The site on this Streptomyces cupin posed a problem of mixed chemistry: a binder had to meet strands rich in long, charged side chains alongside loops of proline, glycine and other nonpolar residues. All structures and binding outcomes here came from computational prediction, and none was measured in an assay.

Target sequence: MGTQSGQPGRVTVVGPSERRPGPPTPGMERQEAFATQDMWSGLIRTAPGMVSGWHHHGDYDTVVYVLSGRVKIDFGAGGADSVTGRPGDFIRVPRDTVHREGNPSAEPAEALVLRVGKGPSTFNVEGPAS

Starting nanobody: QVQLQESGGGSVQPGGSLTLSCAASGYDISKYYFGWFRQAPGKENEGVAAITANGGDTTYADSVKGRFTISRDNAKDTVYLRMNSLKPEDTAIYYCASAKFNPDRWGYDVYWGQGTQVTVSS

Backbone model:
Amino acid sequence: MGTQSGQPGRVTVVGPSERRPGPPTPGMERQEAFATQDMWSGLIRTAPGMVSGWHHHGDYDTVVYVLSGRVKIDFGAGGADSVTGRPGDFIRVPRDTVHREGNPSAEPAEALVLRVGKGPSTFNVEGPAS
Amino acid sequence: QVQLQESGGGSVQPGGSLTLSCAASGYDISKYYFGWFRQAPGKENEGVAAITANGGDTTYADSVKGRFTISRDNAKDTVYLRMNSLKPEDTAIYYCASAKFNPDRWGYDVYWGQGTQVTVSS
Repeated sequence: MGTQSGQPGRVTVVGPSERRPGPPTPGMERQEAFATQDMWSGLIRTAPGMVSGWHHHGDYDTVVYVLSGRVKIDFGAGGADSVTGRPGDFIRVPRDTVHREGNPSAEPAEALVLRVGKGPSTFNVEGPAS
Repeated sequence: QVQLQESGGGSVQPGGSLTLSCAASGYDISKYYFGWFRQAPGKENEGVAAITANGGDTTYADSVKGRFTISRDNAKDTVYLRMNSLKPEDTAIYYCASAKFNPDRWGYDVYWGQGTQVTVSS
């Protein structure tokens, strides 16, 4: 009902039953916890062996925390660079960084995702950075 | 109840071709994501190819792109991996896996076959 602009925000909790489905990608299911003008946070679950298309997040800085399985990020010129996160690892994807993510393991992966920035948050591209 | 059975493995010379089959029983395969995985001696299990439910989208590891093709035949409850231009580094045990996202528990149900050996050598 009305705006809360100019007043202190409330501290809130989103439990598992209150998370909202995010847009699915084949083999990658998302649950949104919070979405504000400058922040998105939620969970992603990725089927074994699945890899996303190439993209970047514009003016968003992205952090991934791996809860289970593995998260591999390919990036760099020609897609030649990669890092792999295991449970307990943080991965940071800076603004405007072309990358793709996947689960190279034989078990499902789960990760927490936090993006901070503004504007459109996903820009699909045809291939890796030049 | 879900059962997967691979077949079609064997020995071939470099440059040869093989087609692996994964026969599924105990469920409607049109609802399941399928993948082929392989494990070479001393190496970790790696994803090779995947196909979404209803046969729409496919994904391949870079090392096999252009040489391997995953497909499904829902009428036969079977998923295939056609492997062309085989190399010695393709030698591995190949596993079929199926996965379905279960929204009630917010997770994937994953089922594995027993594996089939592919050996590429002269």

Numbering ran sequentially along each chain, not by an antibody scheme. All substitutions were in the binder. Each variant was built on and compared with the parent sequence, the best design up to that point.

## Variant 1

Aspartate 57 to isoleucine was paired with tryptophan 106 to tyrosine. Asp57, in CDR2, grazed target Pro26. Trp106, in CDR3, packed against target Arg30, Gln31 and Arg45, and its backbone hydrogen-bonded to Arg45. Computationally, the variant bound less favorably than the parent sequence. No reliable pose emerged, and the two effects could not be separated.

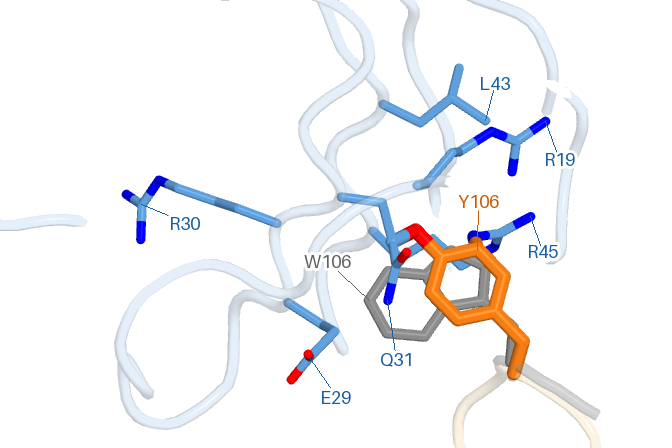
Tryptophan 106 to tyrosine near target Arg30, Gln31 and Arg45, with the old side chain gray, the new one orange and target residues blue. Throughout, dashed lines are the polar contacts of just the one model drawn; a bond that most other predictions lack is treated as absent in the text.

## Variant 2

Proline 103 to aspartate, at a CDR3 position without steady target contact, accompanied tryptophan 106 to tyrosine. Predicted affinity was reduced. The binder again lacked a dependable placement, which cast suspicion on the shared substitution without isolating it.

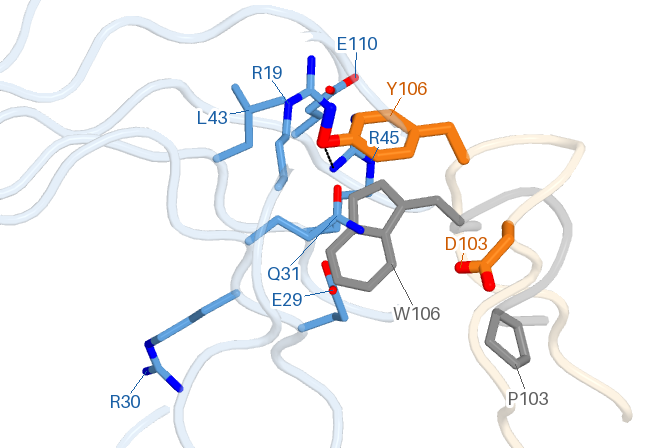
Tryptophan 106 to tyrosine and proline 103 to aspartate, with target Arg30, Gln31 and Arg45.

## Variant 3

Tyrosine 33 to glutamine was combined with tyrosine 108 to serine. Tyr33, in CDR1, lay against target Ala47 and Met50. Tyr108, in CDR3, covered target Arg45, Thr46, Ala47 and Pro108 and hydrogen-bonded to the Gly27 backbone. The variant was expected to attach less firmly. Its pose was uncertain, plausibly because both substitutions removed aromatic packing surface.

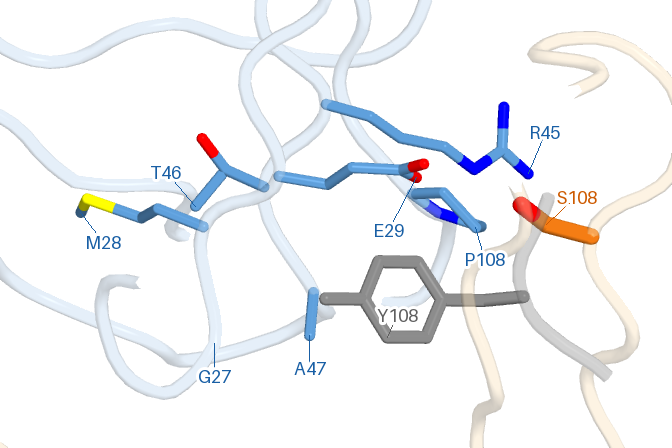
Tyrosine 108 to serine, with target Gly27, Arg45 and Pro108.

## Variant 4

Threonine 59 to valine altered a CDR2 residue resting on target Val51. The substitution was predicted to be roughly binding-neutral, and the parent sequence was retained. Valine, similar in shape to threonine, kept the same contact.

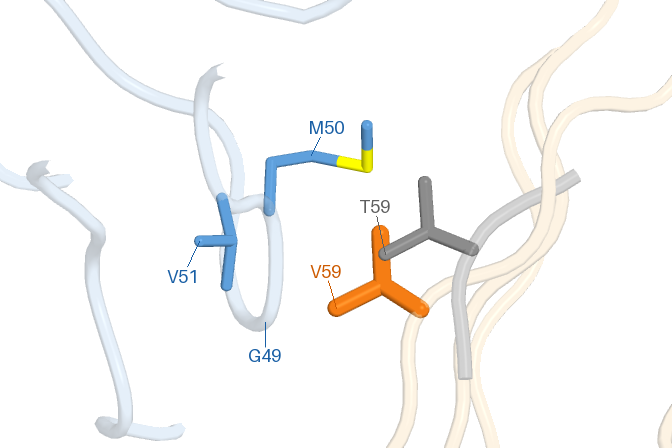
Threonine 59 to valine, with target Met50 and Val51.

## Variant 5

Tyrosine 108 to leucine replaced the ring spanning target Arg45 to Ala47. In the model, this binder underperformed the parent sequence. No clear pose was found, suggesting that a nonpolar side chain without a flat ring or hydrogen-bond donor was insufficient here.

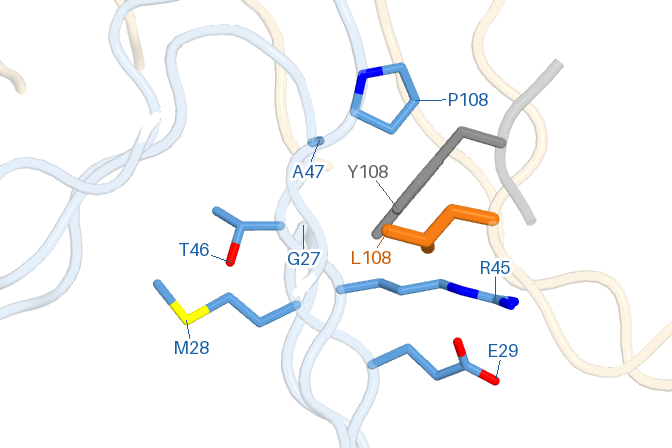
Tyrosine 108 to leucine, with target Gly27, Arg45 and Ala47.

## Variant 6

Tryptophan 106 to tyrosine was made alone, at the contact with target Arg30, Gln31 and Arg45. Computed binding compared unfavorably with the parent sequence. The pose was unresolved, so this substitution could by itself have accounted for variants 1 and 2. The smaller ring probably covered those long side chains less well.

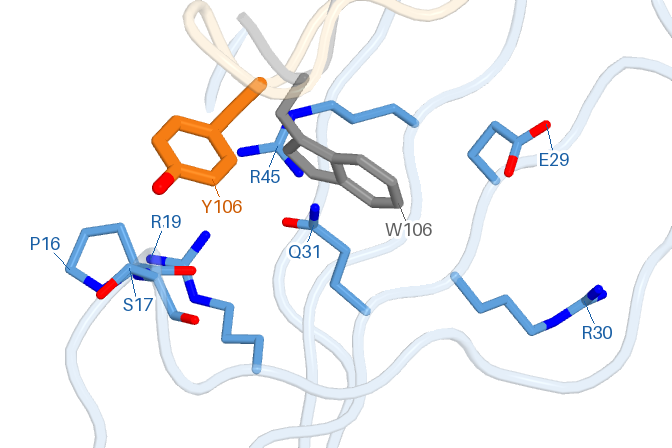
Tryptophan 106 to tyrosine, with target Arg30, Gln31 and Arg45.

## Variant 7

Alanine 53 to proline, in CDR2, was joined by alanine 99 to isoleucine, in CDR3. Neither alanine touched the target consistently. Modelled affinity improved, and both substitutions entered the parent sequence.

Ile99 reached target Pro48, while Pro53 made no steady contact. Binder Gly47 gained a backbone-to-backbone hydrogen bond with target Pro104, although Tyr33 left target Ala47 and Val110 left target Pro108. Added nonpolar packing or a stiffer CDR2 may have helped, but neither substitution was tested alone.

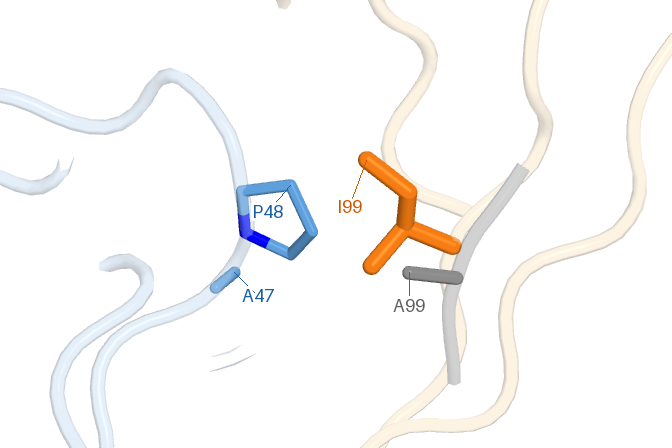
Alanine 99 to isoleucine, with target Ala47 and Pro48.

## Variant 8

Phenylalanine 101 to histidine and valine 110 to isoleucine changed CDR3 residues that packed against target Glu29 and Pro48, respectively. The binder was predicted to attach far less firmly. It had no trustworthy pose, and either the more polar ring or the added bulk could have been responsible.

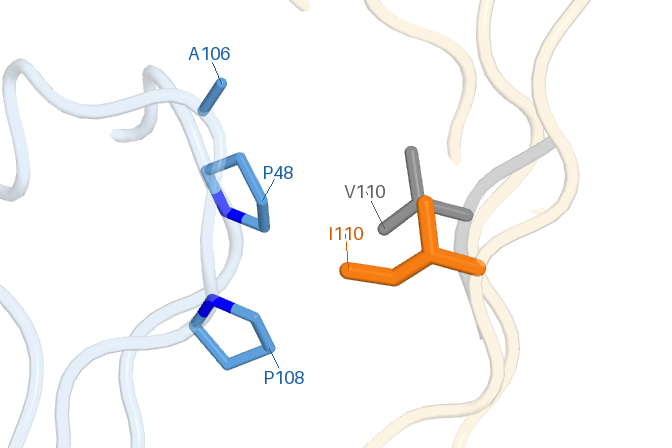
Valine 110 to isoleucine, with target Pro48, Ala106 and Pro108.

## Variant 9

Phenylalanine 101 to valine removed the ring beside target Glu29. This was a large loss for predicted binding. No settled pose remained; valine may have been too short to preserve the contact or support the loop.

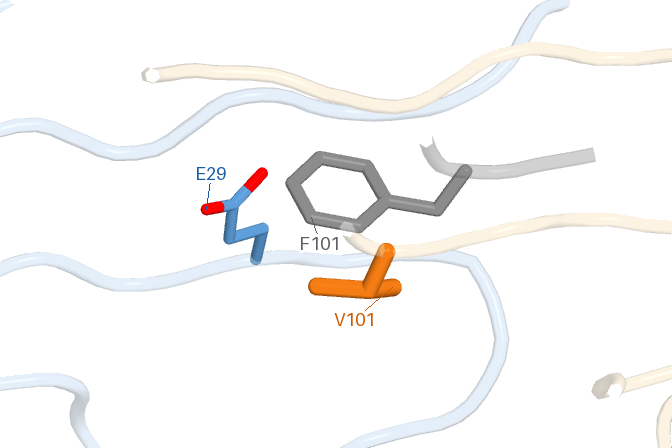
Phenylalanine 101 to valine, with target Glu29.

## Variant 10

Tryptophan 106 to phenylalanine altered a residue that now also touched target Leu43 and Ile44. The modelled binder fell far short of the parent sequence. It could not be placed reliably, which suggested that aromatic character without the indole's breadth was not enough.

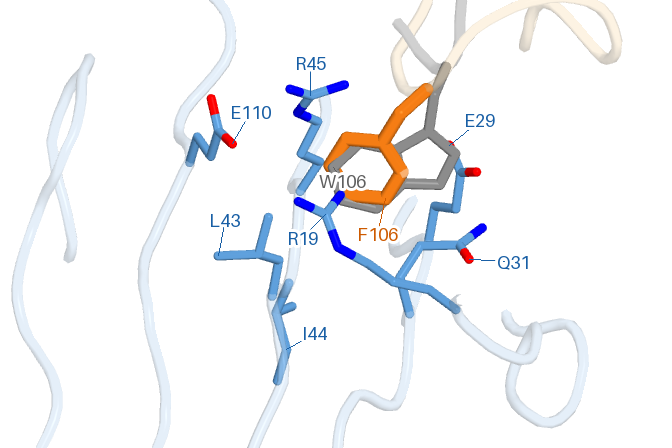
Tryptophan 106 to phenylalanine, with target Gln31, Leu43, Ile44 and Arg45.

## Variant 11

Phenylalanine 101 to isoleucine and tyrosine 108 to proline replaced the rings against target Glu29 and the stretch from Arg45 to Ala47. Computationally, the variant bound much less favorably. No credible pose formed, consistent with earlier ring removals at each position, and proline may also have distorted CDR3.

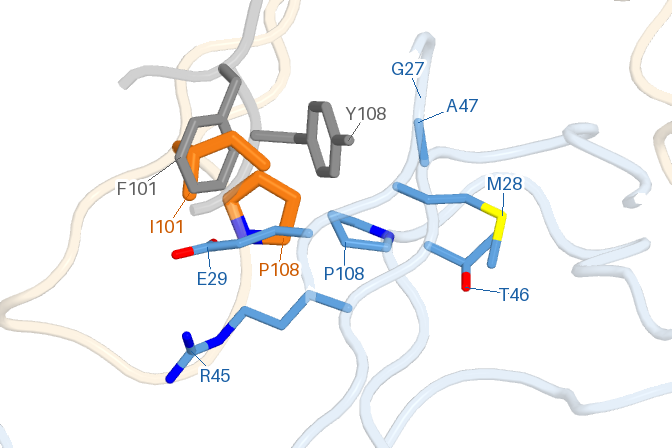
Tyrosine 108 to proline and phenylalanine 101 to isoleucine, with target Glu29, Arg45 and Ala47.

## Variant 12

Threonine 59 to valine, at the contact with target Val51, was repeated in the current parent sequence. Predicted affinity rose, and the substitution was carried forward. Val59 packed against both Met50 and Val51 of the target. The difference from variant 4 suggested that the intervening substitutions had brought the nonpolar methionine within reach.

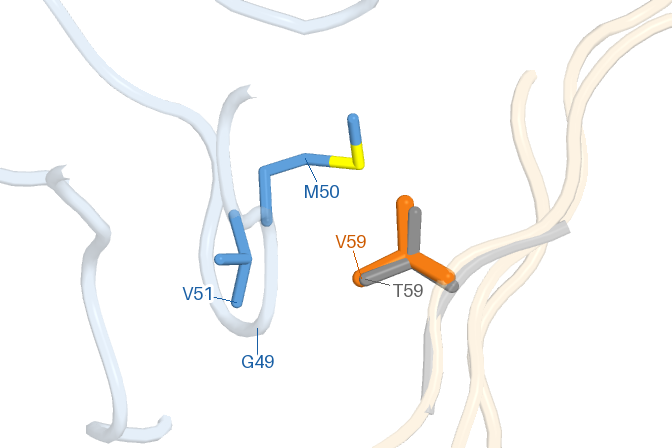
Threonine 59 to valine, with target Gly49, Met50 and Val51.

## Variant 13

Tryptophan 106 to tyrosine was made again, with the indole's contacts now extending to target Glu110. The variant was expected to hold the target far less firmly. Its placement was uncertain, so the gains elsewhere apparently did not compensate for a smaller ring.

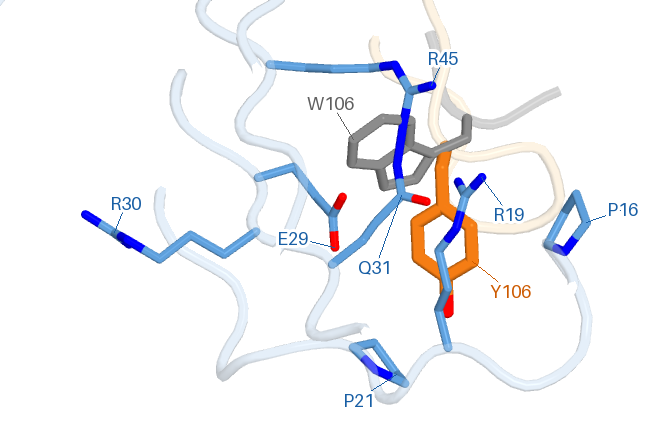
Tryptophan 106 to tyrosine, with target Glu29, Arg30, Gln31 and Arg45.

## Variant 14

Tyrosine 108 to tryptophan changed the residue that hydrogen-bonded to the target's Gly27 backbone and covered Arg45, Thr46, Ala47 and Pro108. The substitution was a large gain for computed binding and joined the parent sequence.

Trp108 kept that packing, added target Gly27 and Glu29, and hydrogen-bonded to the Arg45 backbone instead. Binder Arg105 no longer sat near the like-charged target Arg45, while Trp106 lost target Ile44. The indole probably suited this surface by providing a wider face while retaining a hydrogen-bond donor.

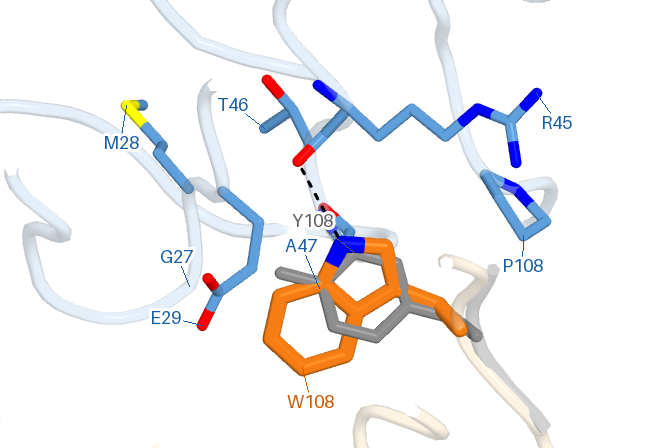
Tyrosine 108 to tryptophan, with target Gly27, Glu29, Arg45 and Pro108.

## Variant 15

Valine 59 to threonine was paired with tryptophan 106 to tyrosine. Val59 touched target Met50, and Trp106 touched target Arg30, Gln31, Leu43 and Arg45. In the prediction, this binder greatly underperformed the parent sequence.

Tyr106 kept target Gln31 and Arg45, including the hydrogen bond, but lost Arg30 and Leu43. Thr59 traded target Met50 for Val51 and a hydrogen bond to the Gly49 backbone. Reduced packing at both positions may have contributed.

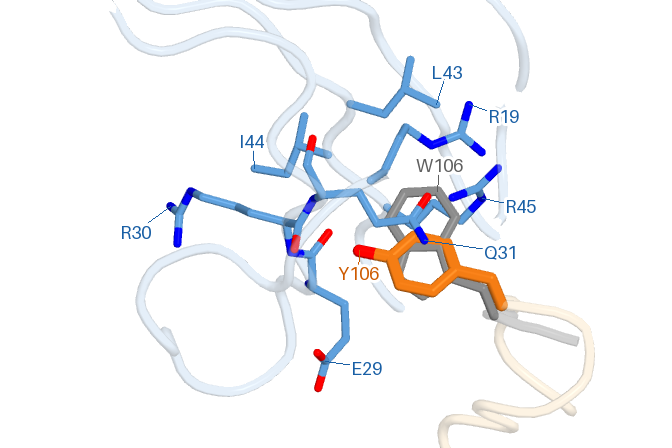
Tryptophan 106 to tyrosine, with target Arg30, Gln31, Leu43 and Arg45.

## Variant 16

Valine 59 to leucine and tryptophan 106 to histidine altered the same contacts, at target Met50 and around target Arg45. Computed binding was far less favorable than for the parent sequence. No pose was well defined. Histidine's small ring was a likely cause, leaving the effect of leucine unknown.

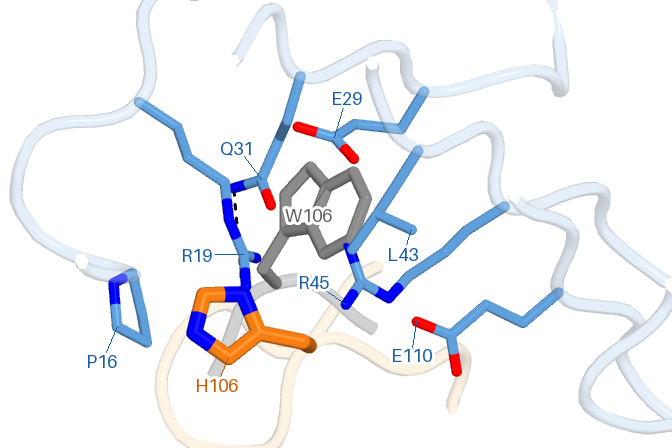
Tryptophan 106 to histidine, with target Gln31, Leu43 and Arg45.

## Variant 17

Phenylalanine 101 to tyrosine added a hydroxyl to the ring against target Glu29. Predicted affinity was sharply reduced. Tyr101 kept the contact, while Trp106 exchanged target Arg30 for Glu110. These small shifts did not explain so large a loss.

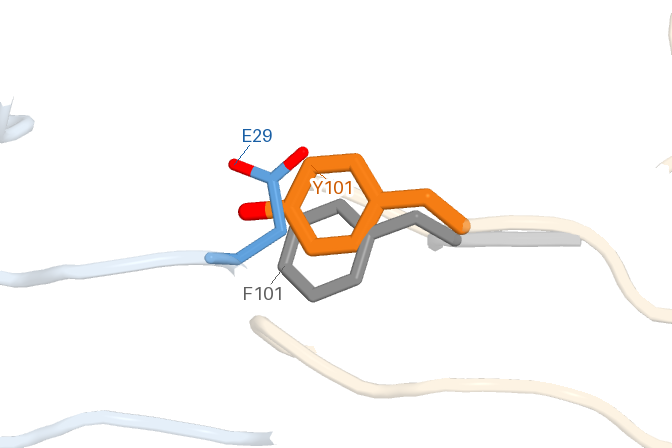
Phenylalanine 101 to tyrosine, with target Glu29.

## Variant 18

Tryptophan 106 to aspartate put a negative charge in place of the indole lying across target Arg30, Gln31, Leu43 and Arg45. The binder was predicted to attach much less firmly. Asp106 formed a salt bridge with target Arg45, but the indole's packing disappeared and Trp108 lost target Glu29. Charge pairing apparently could not replace broad surface contact.

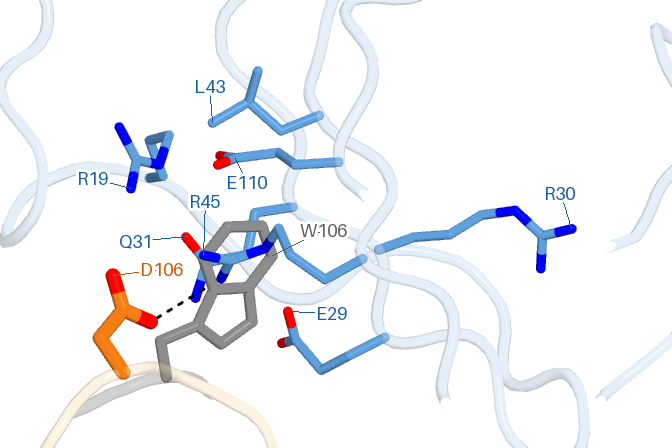
Tryptophan 106 to aspartate, with target Arg30, Gln31 and Arg45.

## Resulting design

Variant 14 was the best overall, with a confidently modelled interface and far better predicted binding than the starting nanobody. It carried alanine 53 to proline, threonine 59 to valine, alanine 99 to isoleucine and tyrosine 108 to tryptophan.

Final sequence: QVQLQESGGGSVQPGGSLTLSCAASGYDISKYYFGWFRQAPGKENEGVAAITPNGGDTVYADSVKGRFTISRDNAKDTVYLRMNSLKPEDTAIYYCASIKFNPDRWGWDVYWGQGTQVTVSS

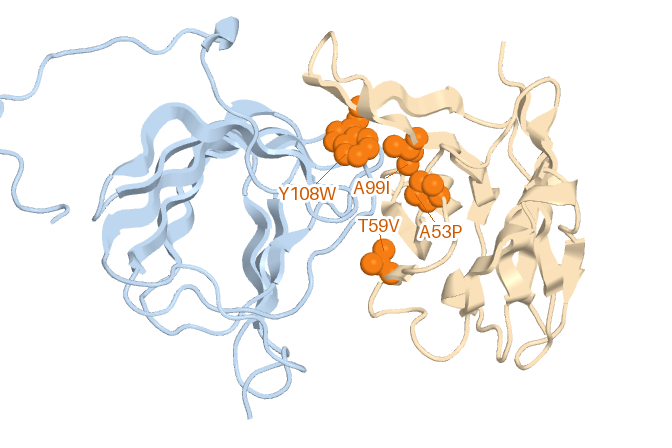
The final complex, with the target pale blue, the binder pale orange and side chains differing from the start as orange spheres.

## What the predictions favored

The predictions favored broad aromatic cover of the target's charged strands by CDR3. Binder positions 106 and 108 both did best as tryptophan, the first across target Arg30, Gln31, Leu43 and Arg45, the second across Gly27, Glu29, Arg45 to Ala47 and Pro108. Position 101 did best as phenylalanine, against target Glu29.

At the target's loops, the favored design used nonpolar side chains: Val59 on target Met50, and Ile99 and Val110 on target Pro48, although Ile99 was only introduced together with Pro53. Tyr33 met target Pro26, Gly27 and Met50. Framework residues Phe37, Asn45 and Trp112 packed on target Ala106, and Asp62 paired with target Arg100, but these were never varied.

The predictions argued against smaller rings or a negative charge at binder position 106, loss of the aromatic ring at 108, and either an aliphatic side chain or an added hydroxyl at 101.